Side-chain swaps in a nanobody against an HTH crp-type domain

The target is an HTH crp-type domain-containing protein from Betaproteobacteria.

Target sequence: MTDKLRTALVAMEEMALLPAPQRVARRLALMAEGYGQWTDAGRSRRVIALSQEELSLMLALSRQTINQILKDLQARGLLQVHRGEIEVCDLPALRAAGG

Starting nanobody, numbered sequentially like the target: QVKLQQSGGGLVQPGGSLRLSCAASESVSNVEAMGWYRQAPGNQRELVATINSSGRTNYADSVKGRFTISRDNAKNTVYLQMNNLEPGDTAVYYCNLVVGKGLYDFPHYWGQGTQVTVSS

Folding the sequences together gives this model.
Amino acid sequence: MTDKLRTALVAMEEMALLPAPQRVARRLALMAEGYGQWTDAGRSRRVIALSQEELSLMLALSRQTINQILKDLQARGLLQVHRGEIEVCDLPALRAAGG
Amino acid sequence: QVKLQQSGGGLVQPGGSLRLSCAASESVSNVEAMGWYRQAPGNQRELVATINSSGRTNYADSVKGRFTISRDNAKNTVYLQMNNLEPGDTAVYYCNLVVGKGLYDFPHYWGQGTQVTVSS
Repeated sequence: MTDKLRTALVAMEEMALLPAPQRVARRLALMAEGYGQWTDAGRSRRVIALSQEELSLMLALSRQTINQILKDLQARGLLQVHRGEIEVCDLPALRAAGG
Repeated sequence: QVKLQQSGGGLVQPGGSLRLSCAASESVSNVEAMGWYRQAPGNQRELVATINSSGRTNYADSVKGRFTISRDNAKNTVYLQMNNLEPGDTAVYYCNLVVGKGLYDFPHYWGQGTQVTVSS
């Protein structure tokens, strides 16, 4: 009993203290799993209709911080940023980055 | 420290082809991804293509179907085959290497840049 409660509390504390890049990846992976599936031109495509301003508000991070994190994730091949949307290119890897 | 040496590029007519190469100076462990970016005068550097450690590729919409990124792991080299070039492809092209050093530590290394000019 006590060990299960301690484990849960530690997990909650870790989630509250997660680095900004992890928080962004986690949020995007969750959104892609729930709403982002789409087939376009015969290819599977996971697209989130989300602006960087909206993401900034959701996570209480500056737009500059969001932009930098998204550029890094894009360079890693996990996603691609488009106007008003974010395409998830590697959902398993994005989920892993989110912890 | 990893150094990236680019080659290829030059002047070509519309409809032509070029192949860019980028070689790492030494074998690099924990390569997260490699990619190509380009920058035209007065513009910000933009993504062209990426290839990750599993071989998954991604392309900017403007180059899909015309450009192909590939990697030769034995030579620590990434390539960009550019076909059916258009004047809008004129830019300085930079290769990018992303290394995984830690859980949230992904340093980037950049090549020196090579000019591609598409002009009739």

All structures and effects on binding described here are computed predictions, not measurements.

Trial 1 makes two swaps in the nanobody's CDR2, T50→N and N58→L, and the modelled interface improves greatly. T50 only grazes the target, whereas N50 hydrogen-bonds to the backbone of target Q74 and A75, a job that suits an amide. L58 gives up a hydrogen bond to target G77 but lies against Q80 as well as C89. Nearby, binder N52 picks up the G77 backbone and binder S54 bonds to target D90. Either swap could account for the gain, and both are carried forward.

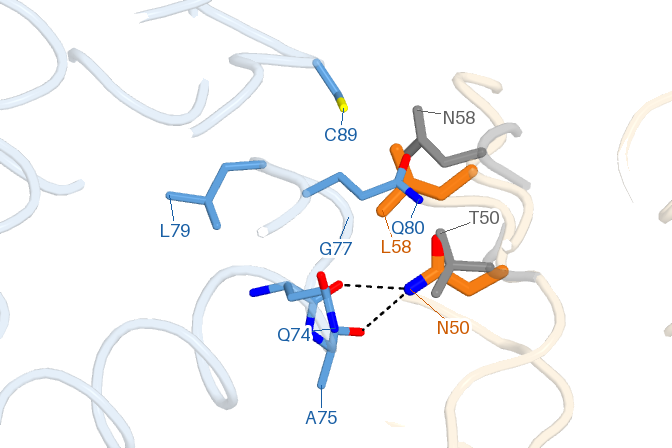
T50→N and N58→L, with old side chains in gray, new ones in orange, and target Q74, A75, G77, L79, Q80 and C89 in blue. These views use one predicted model apiece and draw its polar contacts as dashes; a bond that most other predictions lack is treated as absent in the text.

Trial 2 pairs S29→L in CDR1 with the reversal N50→T, for a large predicted loss. Position 29 has no lasting contact with the target either way. Threonine rests on target A75 without the asparagine's backbone hydrogen bonds, and binder N52 loses its bond to target G77, so position 50 is the likelier cause.

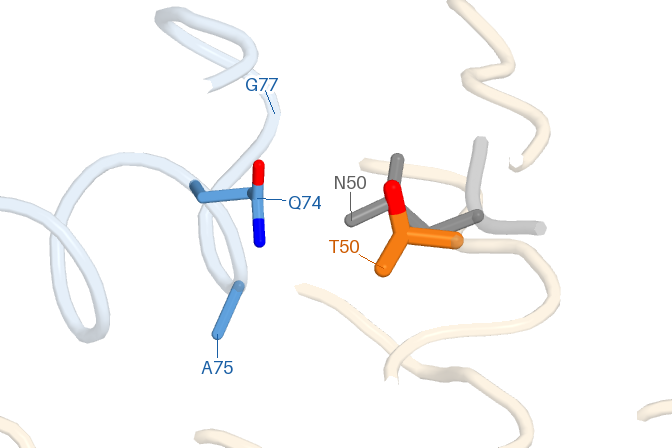
N50→T beside target Q74, A75 and G77.

In trial 3, N52→R in CDR2 and F106→I in CDR3 send computed binding sharply down. In the running best, N52 bridges target G77 and D90, while F106 lies against target R76. The variant cannot be placed reliably, so its contacts are unknown. Arginine may be too long for the bridge, and isoleucine lacks a flat face to offer R76.

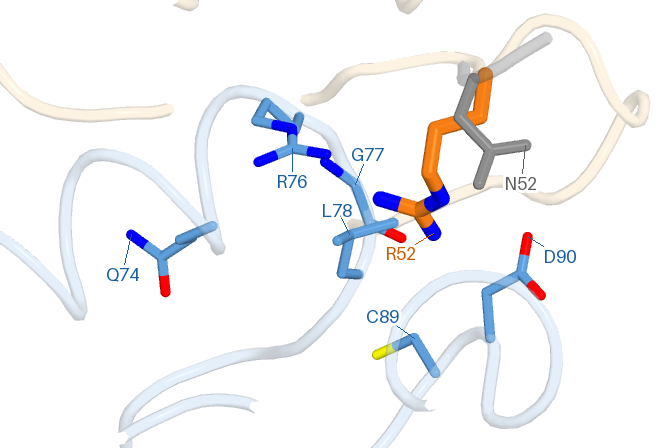
N52→R laid onto the earlier pose, near target R76, G77, C89 and D90.

Trial 4, S54→N in CDR2 with F106→G, is expected to hurt badly. The serine hydrogen-bonds to target D90, and the longer amide may not match that geometry, while glycine removes the ring that meets target R76. This is inference from the old contacts, since no dependable binding mode emerges.

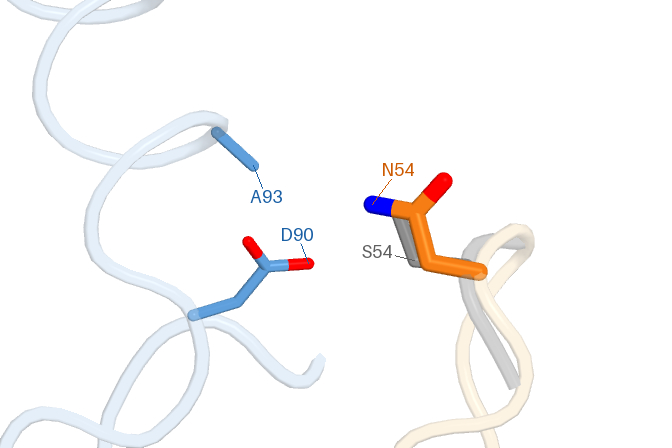
S54→N laid onto the earlier pose, with target D90 and A93.

With E32→Q in CDR1 and F106→W in trial 5, the modelled interface deteriorates severely. Both original residues touch target R76, and E32 forms a salt bridge with it. The new arrangement is uncertain, but removing the arginine's countercharge while enlarging the neighbouring ring plausibly unsettles this patch.

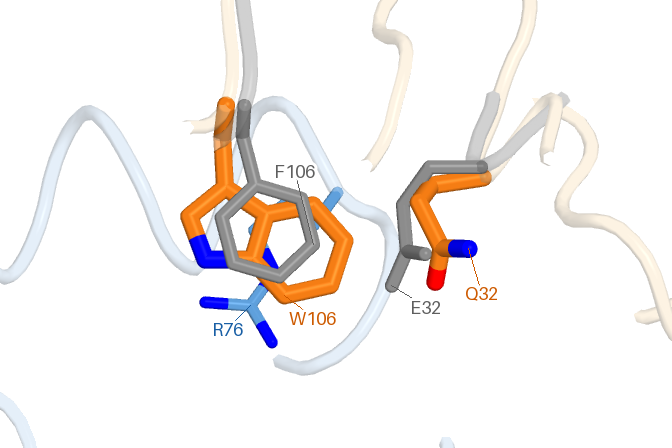
E32→Q and F106→W around target R76.

Trial 6 changes two CDR3 neighbours, L103→R and Y104→W, and gives a predicted gain. The leucine has no regular partner, but the arginine, long and rich in hydrogen-bond donors, reaches the backbone of target A96 and A97. These lie at the end of a helix, where free carbonyls tend to welcome a positive group. Y104 touches target P19 and hydrogen-bonds to Q22; tryptophan drops that bond and spreads over P21, Q22 and A97. Their shares of the gain cannot be separated, and both swaps join the running best.

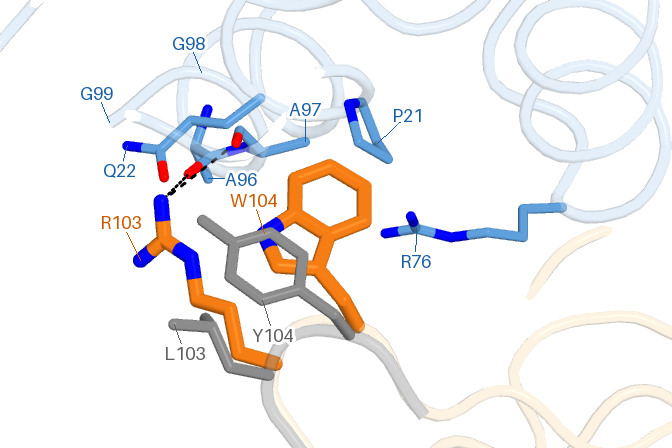
L103→R and Y104→W with target P21, Q22, R76 and A96 through G99.

Trial 7 tries N50→S and L58→F, and computed binding falls a long way. The variant has no trustworthy placement. Serine is probably too short to reproduce the bonds from N50 to the backbone of target Q74 and A75, and a rigid ring may not fit where leucine sits against target Q80 and C89.

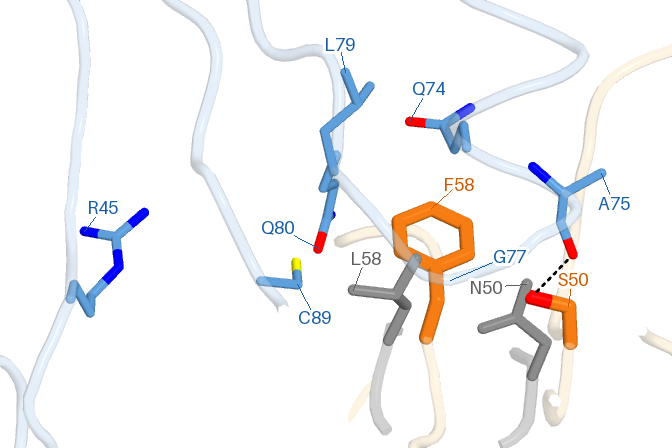
N50→S and L58→F near target Q74, A75, Q80 and C89.

A33→G in CDR1 and N50→D, in trial 8, bring a heavy predicted loss. The nanobody docks differently: position 33 leaves target R76, and D50 lies against target P92 and forms a salt bridge with R95. Aspartate has asparagine's shape but cannot donate hydrogen bonds to backbone carbonyls, which may explain why it abandons target Q74 and A75.

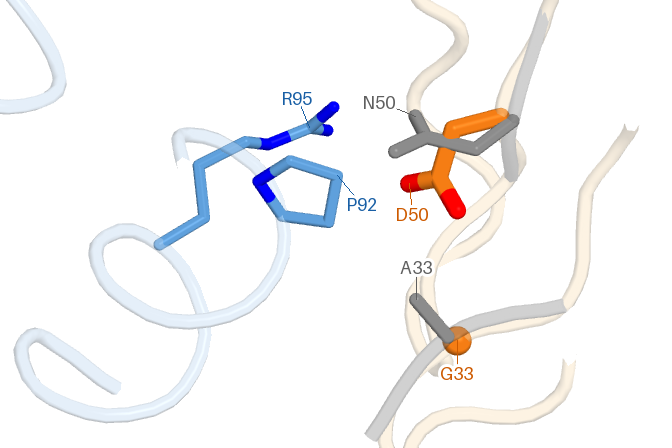
A33→G and N50→D, with the old binder laid onto the variant's pose near target P92 and R95.

Trial 9 introduces S54→M and T57→P in CDR2, and the modelled interface deteriorates. Methionine cannot keep the serine's hydrogen bond to target D90, and binder N52 and R56 lose their contacts with D90 too. Neither residue at 57 engages the target consistently here, though proline could strain the backbone. The loosened hold on D90 is a reasonable explanation.

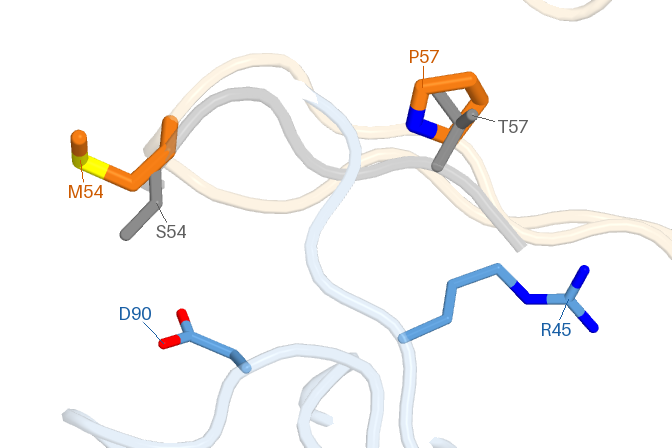
S54→M and T57→P with target R45 and D90.

At the same positions, trial 10 tests S54→L and T57→V, with a large predicted loss. No clear complex emerges to inspect. Both swaps replace a hydroxyl-bearing side chain with a hydrocarbon, and at 54 that takes a hydrogen-bond partner away from target D90.

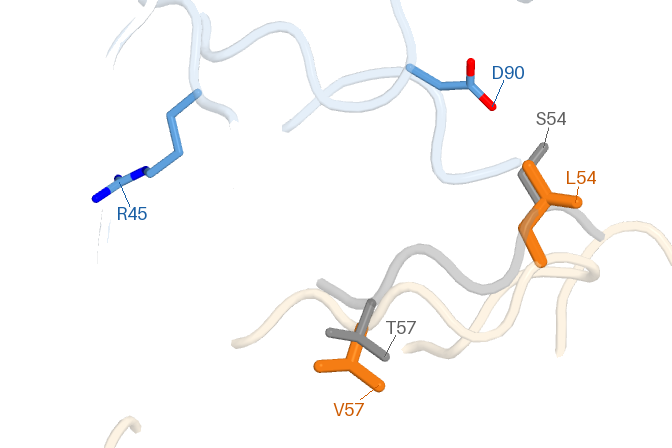
S54→L and T57→V beside target R45 and D90.

Trial 11 combines R103→I with F106→W, and computed binding drops steeply. Isoleucine makes none of the arginine's bonds to target A96 and A97, and framework residue D61 loses a hydrogen bond to target H82. W106 still lies on target R76, as the phenylalanine does. The contacts point toward position 103, but the bulkier ring could also contribute.

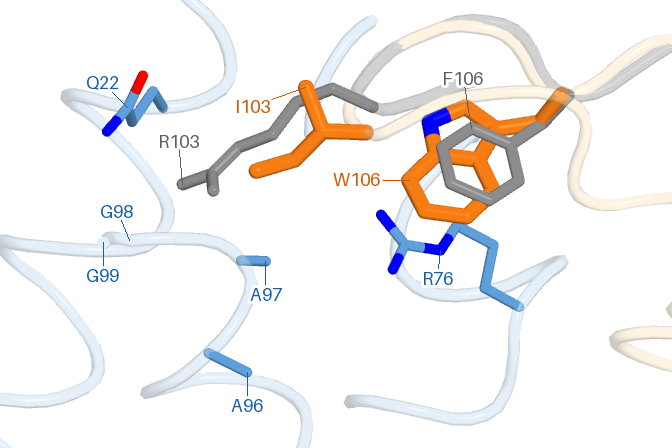
R103→I and F106→W with target Q22, R76, A96 and A97.

In trial 12, L58→M with F106→W is expected to hurt a great deal. Methionine keeps the leucine's contacts with target Q80 and C89 and also touches G77 and L79, while tryptophan stays on target R76. The contacts do not explain this result; touching more residues need not mean a better fit.

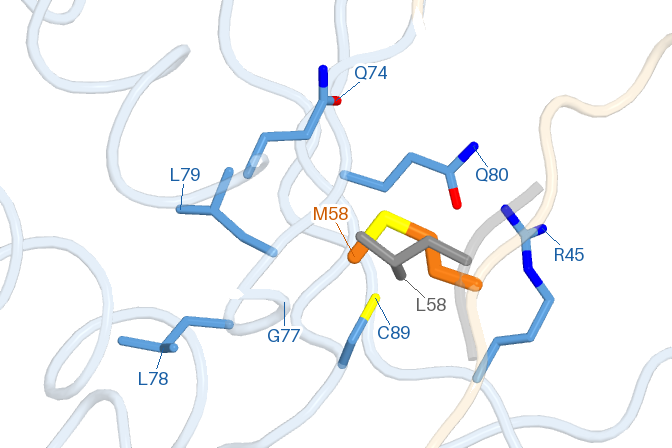
L58→M among target G77, L79, Q80 and C89.

Trial 13 makes A33→E in CDR1 and R56→K in CDR2, and the modelled interface deteriorates greatly. A33 sits against target R76, while R56 hydrogen-bonds to the backbone of target C89 and leans on D90. The variant's position is unresolved. Glutamate may lack room despite its complementary charge, and lysine may be a poor substitute for the broad guanidinium group.

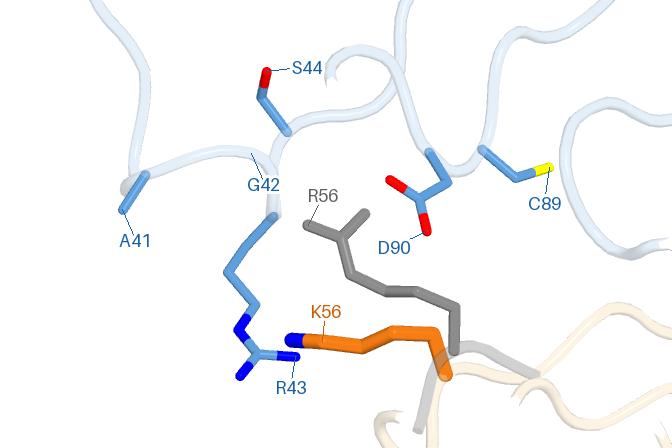
R56→K laid onto the earlier pose, near target R43, S44, C89 and D90.

Trial 14, E32→L with F106→M, takes computed binding far down. Both positions leave target R76 as the nanobody moves to another pose, with L32 on the target's M58 and M106 on the target's L50 and M58. The move suggests that the salt bridge and the ring around R76 help to hold the original orientation.

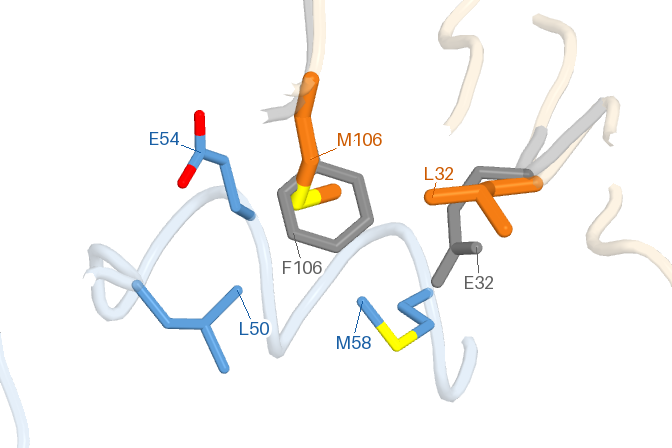
E32→L and F106→M, with the old binder laid onto the variant's pose near target L50, E54 and M58.

Trial 15 makes R56→W and Y59→T in CDR2, and computed binding goes up. Tryptophan forfeits the arginine's hydrogen bond to target C89 but lies against R43, R45, C89 and D90. A neutral ring plausibly suits the two target arginines better than another positive charge does. Position 59 bonds to target Q80 through its backbone with either side chain, and binder N52 and L58 add packing against target G77 and L79, respectively. W56 looks the likelier contributor, though it is not tested alone, and both swaps are kept.

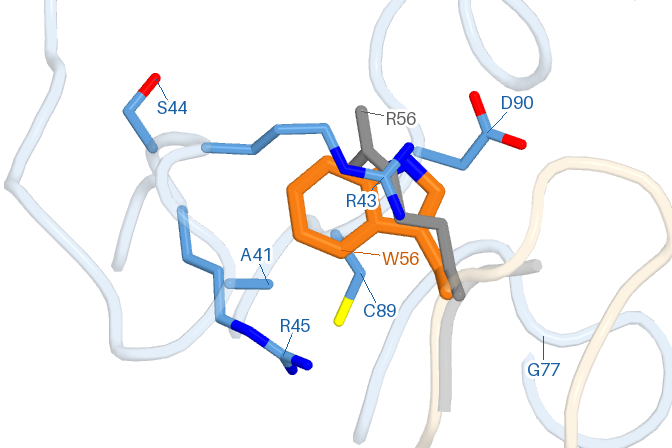
R56→W with target R43, R45, C89 and D90.

S54→F and L58→M follow in trial 16, giving a major predicted loss. In the running best, S54 bonds to target R43 through its backbone and to D90 through its hydroxyl, and L58 nestles among target Q74, G77, L79, Q80 and C89. The variant finds no convincing pose. A ring at 54 may be too bulky and cannot replace the hydroxyl, and flexible methionine may fill the leucine's place less well.

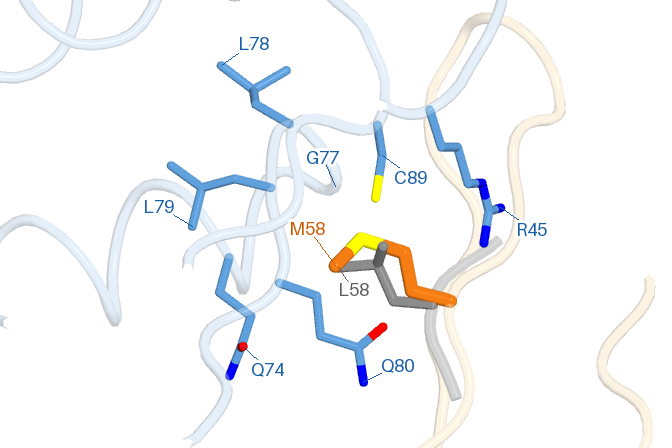
L58→M near target Q74, G77, L79, Q80 and C89.

Trial 17 puts in two leucines, S54→L and F106→L, and the modelled interface deteriorates sharply. The swaps remove the hydroxyl that meets target D90 and the aromatic face that meets target R76. Either could matter, and the predicted complex is too uncertain to say what replaces them.

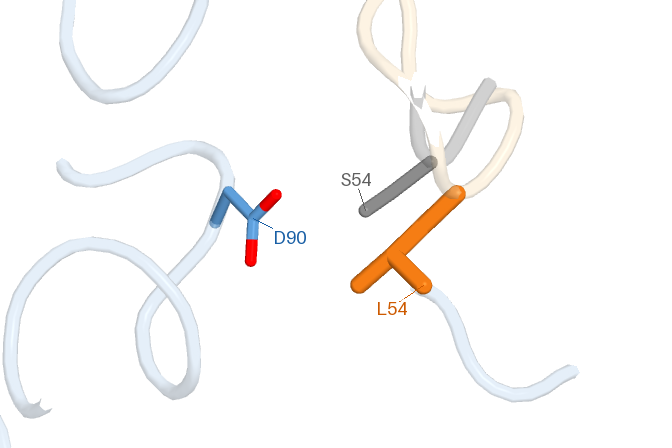
S54→L beside target D90.

Trial 18 restores two starting residues with N50→T and W56→R, which is expected to hurt severely. T50 merely rests on target A75, without the bonds to the Q74 and A75 backbone. R56 regains its bond to target C89 but loses the tryptophan's packing on R43 and R45. Binder N52 also lets go of target G77, and binder S54 of target R43, suggesting that the CDR2 contacts support one another.

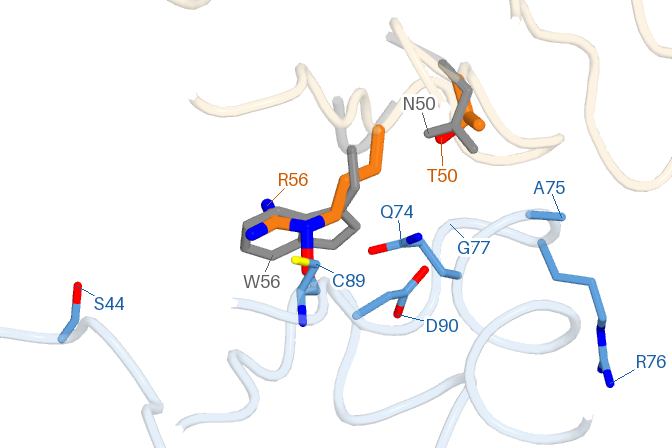
N50→T and W56→R with target Q74, A75, G77, C89 and D90.

The best design overall is the one from trial 15. It carries T50→N, R56→W, N58→L, Y59→T, L103→R and Y104→W, with a confidently modelled interface and a large predicted gain over the start.

Final sequence: QVKLQQSGGGLVQPGGSLRLSCAASESVSNVEAMGWYRQAPGNQRELVANINSSGWTLTADSVKGRFTISRDNAKNTVYLQMNNLEPGDTAVYYCNLVVGKGRWDFPHYWGQGTQVTVSS

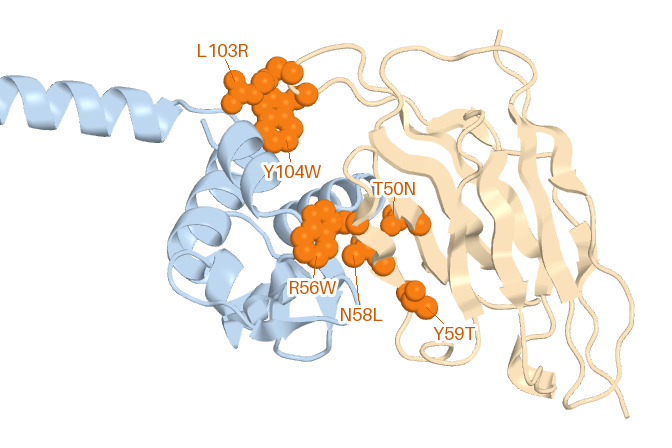
The whole final complex, with the target in pale blue, the binder in pale orange and side chains that differ from the start as orange spheres.

The predictions favor a binder that meets three parts of this target, although the swaps all come in pairs and each positional preference is therefore an inference. Along CDR2 they favor compact polar side chains: asparagine at 50 for the backbone of target Q74 and A75, asparagine at 52 for G77 and D90, and serine at 54 for D90. Beside these they favor well-fitted packing, with tryptophan at 56 against target R43 and R45 and leucine at 58 against Q80 and C89, while binder positions 55, 57 and 59 contribute through their backbones. Around target R76 they favor an acidic E32, a small A33 and the ring of F106. Near the target's C-terminus they favor a long donor such as arginine at 103 for the A96 and A97 backbone, and a broad ring at 104 over P21, Q22 and A97.

The changes to avoid are those that accompany predicted losses: threonine, serine or aspartate at 50, arginine at 52, larger residues at 54, a return to positive charge at 56, methionine or phenylalanine at 58, and isoleucine at 103. The binder's residues around target R76 are best left as they are, since every variant that alters E32, A33 or F106 lowers computed binding, even when position 106 stays aromatic.